A serine sits at the very start of one of the target's helices, where both its hydroxyl and its backbone are available for hydrogen bonding. Around it lie leucine-rich patches and a charged edge of arginine and glutamate. The target is the F4B subunit of a Rhizobiaceae formate dehydrogenase, or possibly one domain of it, and the design is a 92-residue helical minibinder.

Target sequence: MTDDAPEAKRFLALVATAQEGDPALSSIQAAIMVAADLGIASDSRSFARILGVEHALAIRELNALAERGDVITIVKRDARTLRTFYKRLGIGS

Starting binder: SVEEEVRERIEELVRGLAKVARKKPSSDPRFKLLVFLYADTLWHTFSELAGRSGRAKRLAEILAKYLAKVEAGEMDSEELRKLIREVKEVLS

Backbone model:
């Protein structure tokens, strides 16, 4: 997906759509949401690897997103690596 | 503090942009994606810190300019280095 210009453009369009629906989302936070909705990533390390962003930055944005309480919830965190596992909220209603 | 946490996020975002400038040729499909993600997130993150300050307004104008260049396919490594320089000047 992100290795091809058409795939990257489509992913960005989904991110923009998510931000239109929720203007408080940063684009990295929206990307976390979109990647979870698409089933591409559900932990910080997988997200960071697939998107090509730094793992520490992914964790910071994930934590900020989780603090809202209405988009994702953290399932567990590995204390040694800080790899953070999360799930999307509000989809399974 | 919240202000210190936001500053750390901003610093990480600026470092992320610098890494893209060093490691990604502008022909790489991920170049445009990463520049957009970092720059837009920087814009949102700085708004949390700055509110209506003059520095926040200047940063928003800089980021809007370069995000428009990303959308237009006009972003390359030279332009990214200019973006990084302009952002650092506002944040210094």
């Amino acid at each position: 997906m992100t290795d091809d210009a058409p795939e990257a453009k489509r992913f960005l369009a989904l991110v923009a759509t998510a931000q239109e629906g929720d203007p408080a989302l940063s684009s990295i936070q929206a990307a976390i949401m979109v990647a979870a909705d698409l089933g591409i990533a559900s932990d910080s390390r997988s997200f960071a690897r697939i998107l090509g962003v730094e793992h520490a930055l992914a964790i910071r944005e994930l934590n900020a997103l989780a603090e809202r309480g209405d988009v994702i919830t953290i399932v567990k965190r590995d204390a040694r690596t800080l790899r953070t596992f999360y799930k999307r909220l509000g989809i399974g209603s | 503090s919240v202000e210190e946490e936001v500053r750390e996020r901003i610093e990480e975002l600026v470092r992320g942009l610098a890494k893209v400038a060093r490691k990604k040729p502008s022909s790489d499909p991920r170049f445009k994606l990463l520049v957009f993600l970092y720059a837009d997130t920087l814009w949102h993150t700085f708004s949390e810190l700055a509110g209506r300050s003059g520095r926040a307004k200047r940063l928003a104008e800089i980021l809007a300019k370069y995000l428009a260049k990303v959308e237009a396919g006009e972003m390359d490594s030279e332009e990214l280095r200019k973006l990084i320089r302009e952002v650092k000047e506002v944040l210094s």

Every structure and binding verdict here comes from computation, not from experiment.

The serine is the target's S27. The binder's second helix runs across it and on toward the target's L12, while the first helix faces the target's E54, L57, R60 and E61. At each step, a script makes one or more mutations in the baseline, the best design so far.

Carrying E5Y, L37K and D40S, the binder is predicted to bind far worse than the baseline. Binder E5, on helix 1, has no steady contact to lose, but L37 and D40 on helix 2 both rest against and hydrogen-bond to the target's S27, L37 through its backbone. D40 also bonds to target Q19. The variant has no reliable pose. A charge at 37 and a shorter reach at 40 could each be responsible, and the baseline stays.

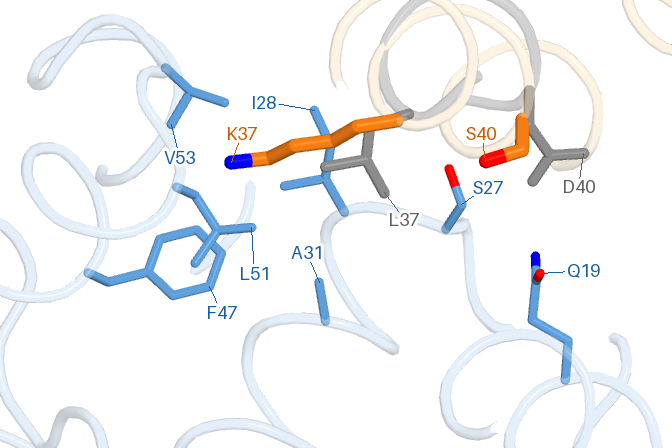
L37K and D40S near target Q19, S27 and I28, laid onto the earlier pose, with old side chains gray, new ones orange and target residues blue. Only one of the repeated predictions is pictured each time, with dashes for its possible hydrogen bonds; the description keeps to bonds found in a majority of the models.

Predicted binding after R30S, L34H and L37A deteriorates. All three sit on helix 2, where R30 hydrogen-bonds to the target's T2 and I50 backbone, L34 lies against its G52, and L37 covers its S27. The replacements are smaller or more polar, which may weaken the fit, but the model cannot place the variant with confidence. None is kept.

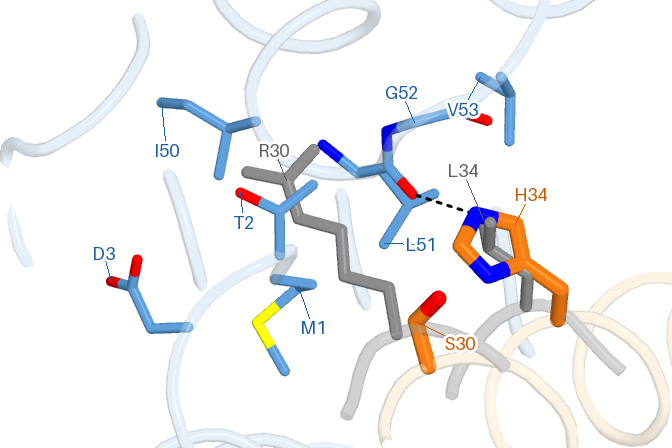
L34H and R30S with target T2, I50 and G52.

Here T45Q is examined, and predicted binding is enhanced by it. On helix 2, threonine only grazes the target's E61, whereas the longer glutamine hydrogen-bonds to it. That reach likely explains the gain, though the interface also shifts: binder K32 and L33 pick up target L12 and F11 respectively, while helix 1 loses salt bridges from E8 and R9. Q45 joins the baseline.

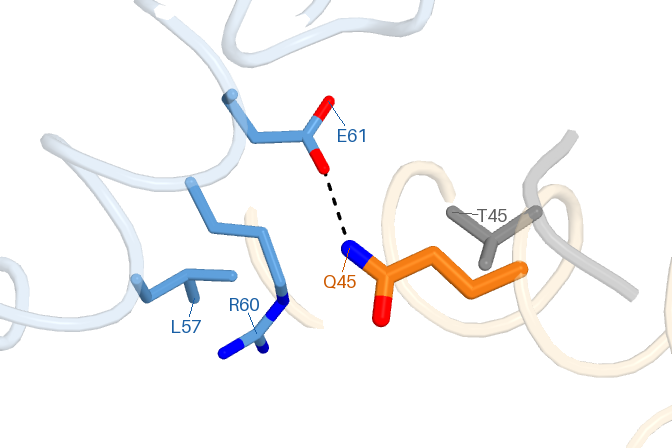
T45Q beside target L57, R60 and E61.

Relative to the baseline, the combination of K23R, V70W and S92Q is predicted to bind better. Positions 23, on helix 1, and 92, at the chain's end, make no steady contact before or after. On helix 3, tryptophan reaches the target's L12 where valine does not, and binder K32 loses its hold on that leucine. Binder R15 also gains a salt bridge to target E54. The larger nonpolar surface is a plausible contributor, but the three mutations share the credit and go forward together.

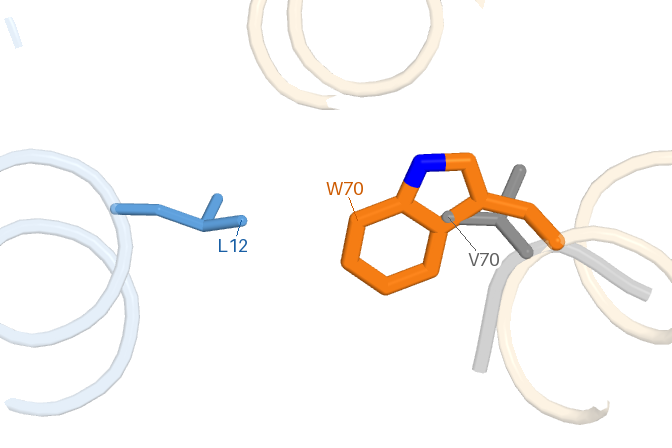
V70W and the target's L12.

With F36Q, the binder is expected to bind far worse than the baseline. The phenylalanine on helix 2 lies against both L12 and S27 of the target, and with glutamine there is no dependable pose. The smaller, polar side chain probably covers too little of that surface, so F36 stays.

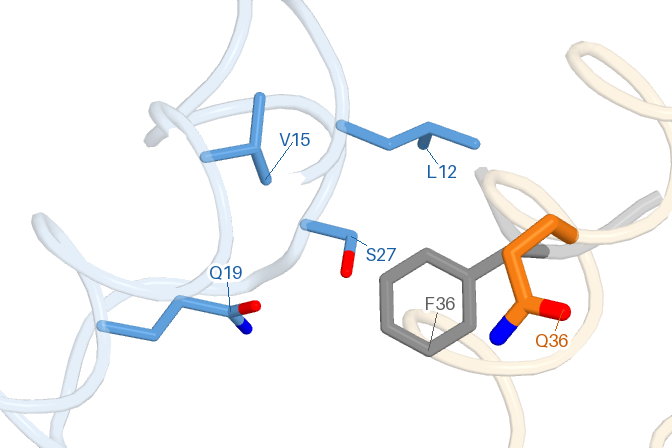
F36Q among target L12, V15, Q19 and S27.

Modelled binding after L42M improves greatly. The contacts don't explain it: leucine on helix 2 packs against the target's L57, while methionine only brushes L57 and R60. A flexible, unbranched side chain might let the helices settle more comfortably, but that is a guess. M42 enters the baseline.

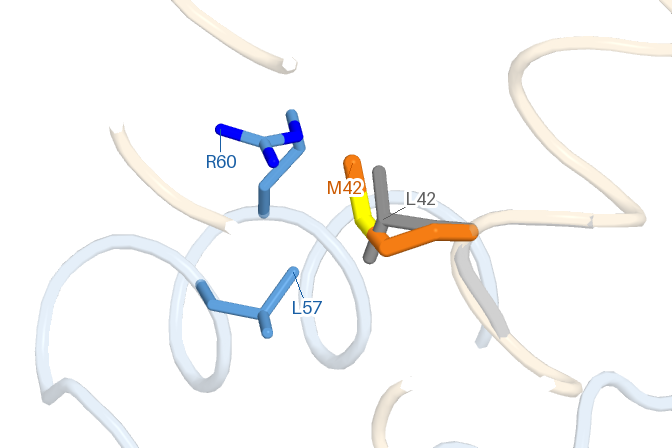
L42M next to target L57 and R60.

The next mutations are K19Q, L33Y and H44F, and predicted binding is sharply diminished by them. In the baseline, K19 on helix 1 forms a salt bridge with the target's E54. On helix 2, L33 nestles among target A8, F11 and L12, and H44 rests on target S26. No trustworthy pose emerges. Tyrosine may crowd the leucine's niche, though the lost charge or the change at 44 could matter too. The set is dropped.

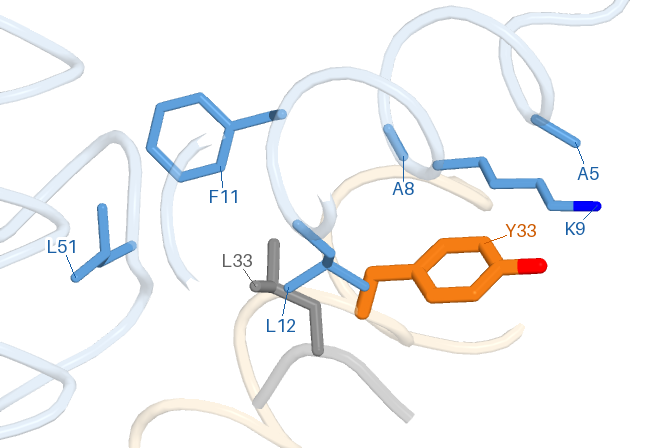
L33Y facing target A8, F11 and L12.

Against the baseline, T41N is expected to bind far worse. This helix 2 threonine touches the target's S26, I28 and E61, and hydrogen-bonds to S27 and the I28 backbone. Asparagine finds new bonds to S26 and E61 and has a backbone bond to S27, but gives up the one to I28. Meanwhile binder D40 loses its bonds to S27, and L37 slips off I28. Threonine's compact shape seems to keep its neighbours in position, so it stays.

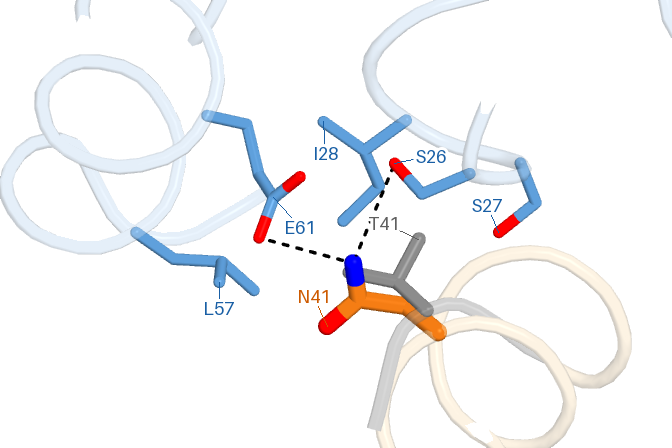
T41N with target S26, S27, I28 and E61.

Carrying R9D and F36S, the binder is predicted to bind far worse. Binder R9 on helix 1 lies against the target's R60, so aspartate would swap a like charge for an opposite one. Serine, however, removes the ring that covers target L12 and S27, and the variant cannot be placed reliably. The earlier F36Q result makes position 36 the likelier cause, leaving R9D's own effect unknown. Neither is kept.

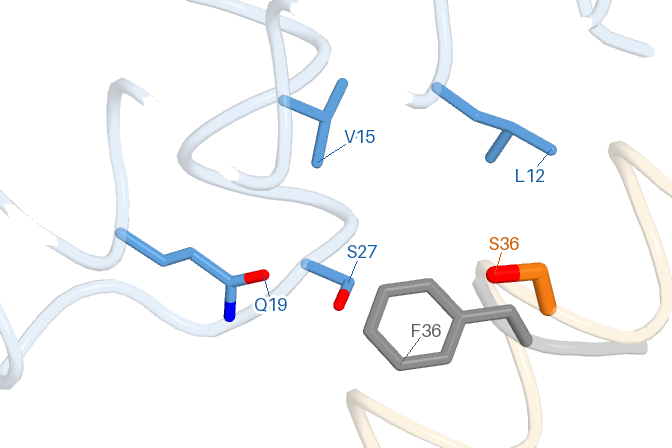
F36S near target L12, Q19 and S27.

Computed binding after K24Y and F36Y improves. Position 24, in a loop, has no steady contact either way. Tyrosine at 36 keeps the packing on the target's L12 and S27 and adds a hydrogen bond to its Q19, which suits a spot that is greasy on one side and polar on the other. Elsewhere, binder K32 returns to L12, and R30 trades backbone bonds at target I50 and L51 for one at T2. Y36 is the likelier contributor, though it is not tested alone, and both mutations go forward.

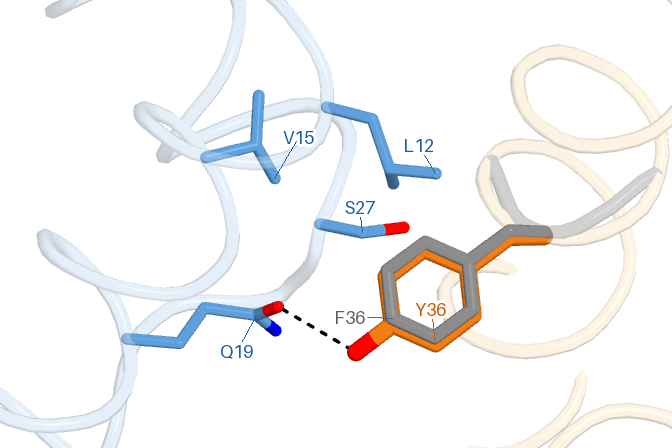
F36Y with target L12, Q19 and S27.

Here Y36R is examined, and predicted binding is essentially unaffected. Arginine leaves the target's L12, leans on its A16 and hydrogen-bonds to its Q19 and S27, while binder L37 and T41 lose bonds to S27. An aromatic ring is evidently optional. What phenylalanine, tyrosine and arginine share, and glutamine and serine lack, may be enough size to span this surface. Y36 remains.

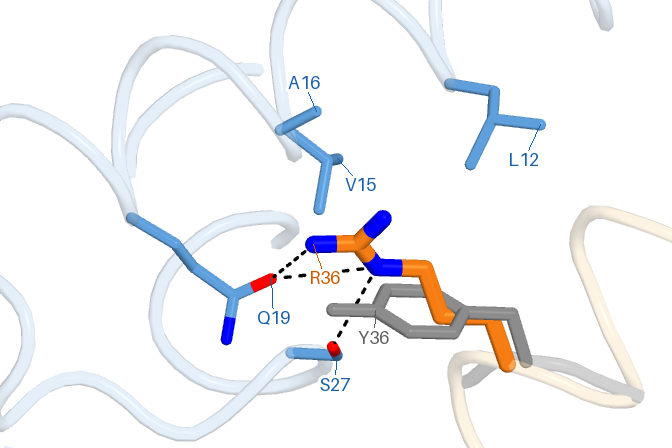
Y36R among target L12, A16, Q19 and S27.

Relative to the baseline, Y24K with D40N is predicted to bind about the same. The restored loop lysine makes no steady contact. Asparagine at 40 keeps the hydrogen bonds to the target's Q19 and S27 backbone, losing the other bond to S27, and binder H44 gains one to the target's L25 backbone. This suggests that shape and hydrogen bonding count for more than charge at 40, and that Y24 adds little. The baseline is unchanged.

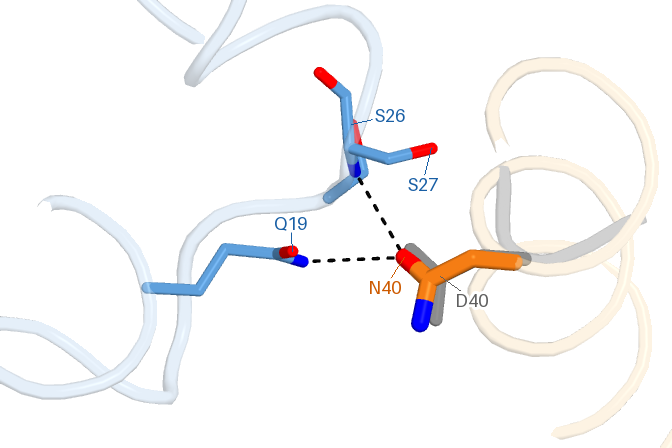
D40N beside target Q19, S26 and S27.

With R30K, the binder is expected to bind like the baseline. Near the start of helix 2, lysine does what arginine does, bonding to the target's T2 backbone and lying along T2 and D3. Either long, positive side chain appears to suit this acidic tail, and R30 is retained.

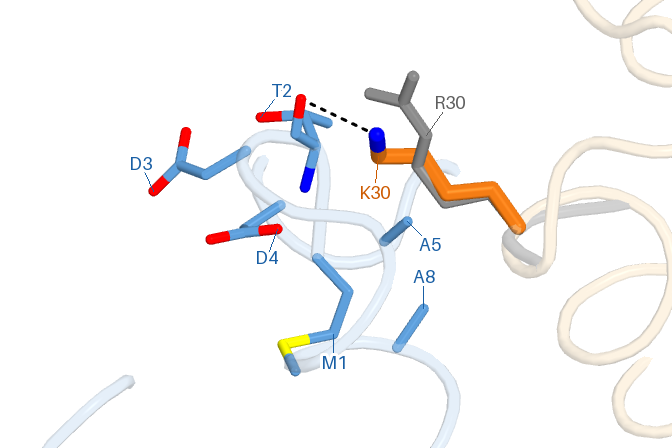
R30K along target T2 and D3.

Predicted binding after Y38G deteriorates severely. The helix 2 tyrosine packs against the target's V53 and L57 and hydrogen-bonds to its E54 backbone. Glycine keeps none of this, and neighbouring L37 loses target I28. The likely cost is an uncovered nonpolar patch, perhaps compounded by glycine's tendency to loosen helices. Y38 stays.

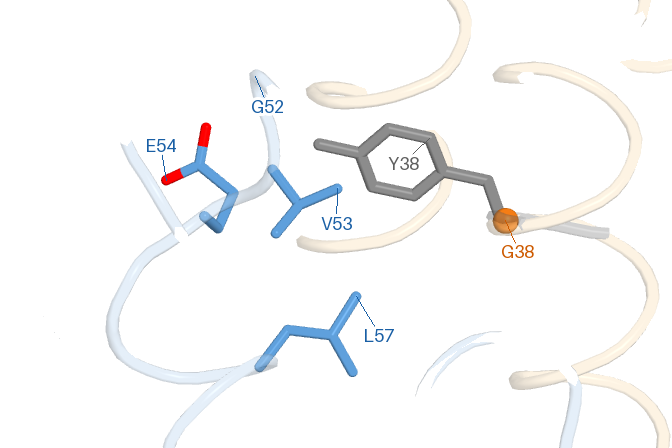
Y38G opposite target V53, E54 and L57.

This step pairs L34V with Y38K, and modelled binding is diminished. Both leucine and valine at 34 only skim the target around L51 and G52. Lysine at 38 forms a salt bridge with target E54 but abandons V53 and L57, and binder E12 loses L57 too. An exposed charge pair is probably a poor trade for that packing, although valine may share the blame. Both are discarded.

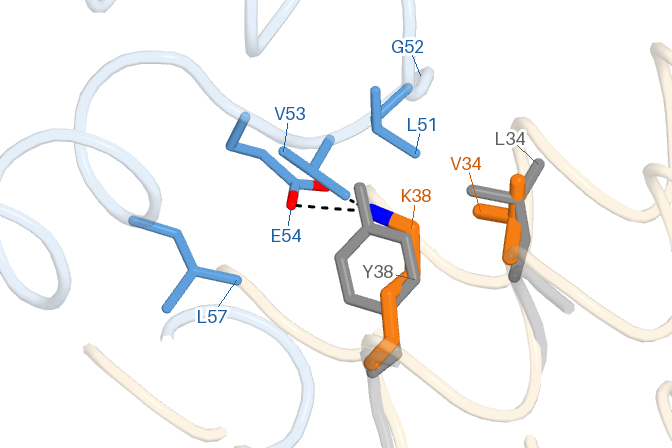
Y38K and L34V with target L51, G52, V53, E54 and L57.

Compared with the baseline, the trio of P29E, Y38F and Q45E is expected to bind about the same. All lie on helix 2. Glutamate at 29 keeps the target's K9 but loses its A5. Phenylalanine at 38 still covers target V53 and L57 without the bond to E54, hinting that the ring matters more than the hydroxyl. Glutamate at 45 replaces hydrogen bonds to target R60 and E61 with a salt bridge to R60, at the price of a like charge beside E61. These effects may cancel, and the baseline holds.

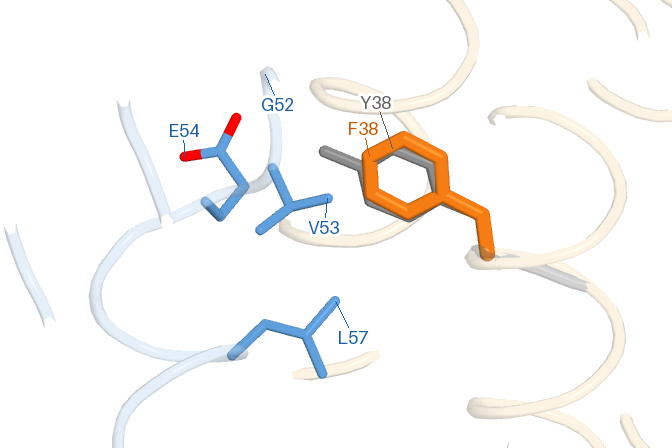
Y38F against target V53, E54 and L57.

Carrying P29F, D40L and T41Y, the binder is predicted to bind far worse. Binder P29 normally rests on the target's A5 and K9, while D40 and T41 supply hydrogen bonds around its S27. The variant yields no convincing pose. Leucine's side chain cannot make those bonds and tyrosine is probably too bulky for the threonine's place, though the mutations cannot be judged separately. None is adopted.

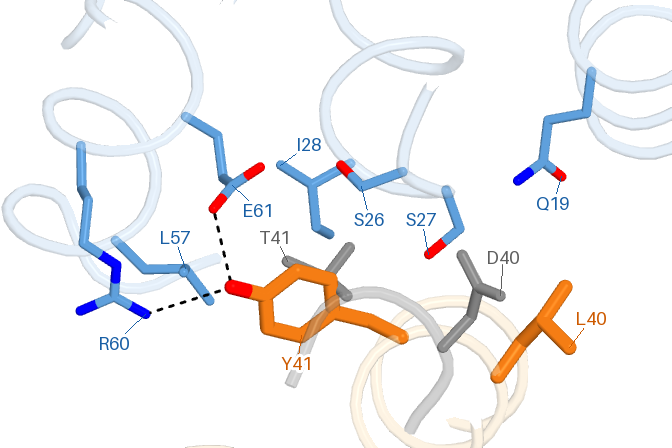
T41Y and D40L near target Q19, S27, I28 and E61.

The best design overall is therefore the baseline reached with K24Y and F36Y, which also carries K23R, L42M, T45Q, V70W and S92Q. It is predicted to bind far better than the starting binder, with a confidently modelled interface.

Final binder: SVEEEVRERIEELVRGLAKVARRYPSSDPRFKLLVYLYADTMWHQFSELAGRSGRAKRLAEILAKYLAKWEAGEMDSEELRKLIREVKEVLQ

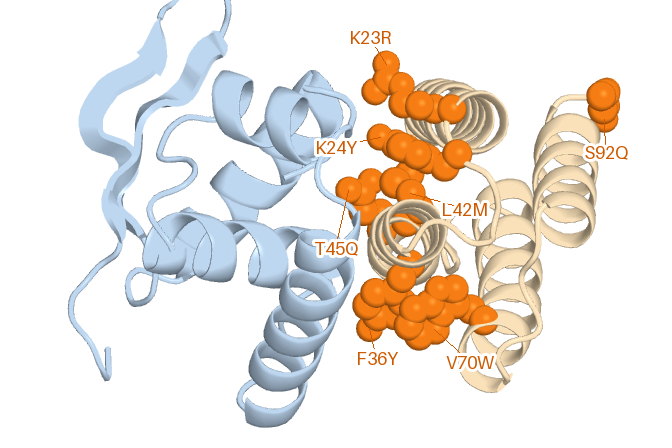
The final complex, with the target pale blue, the binder pale orange and side chains that differ from the start as orange spheres.

For this target, the predictions favor a helix anchored at S27. Binder T41 supplies a compact hydrogen-bonding side chain there, with aspartate or asparagine at 40 and leucine at 37 alongside. On one flank, they favor a large residue at 36 that reaches target Q19, either tyrosine or arginine, with L33 and W70 covering target L12 in the best design. On the other, they favor an aromatic ring at 38 over target V53 and L57, methionine at 42, and a long polar residue at 45 that reaches target R60 and E61. Arginine and lysine serve equally at 30.

The predictions disfavor glutamine at 36, asparagine at 41 and glycine at 38, each costly on its own. Combinations that shrink 36, replace L37, put lysine at 38 or bring bulky, greasy residues to 40 and 41 also fare poorly. New polar contacts look most useful here when they leave the existing packing and the bonds around S27 intact.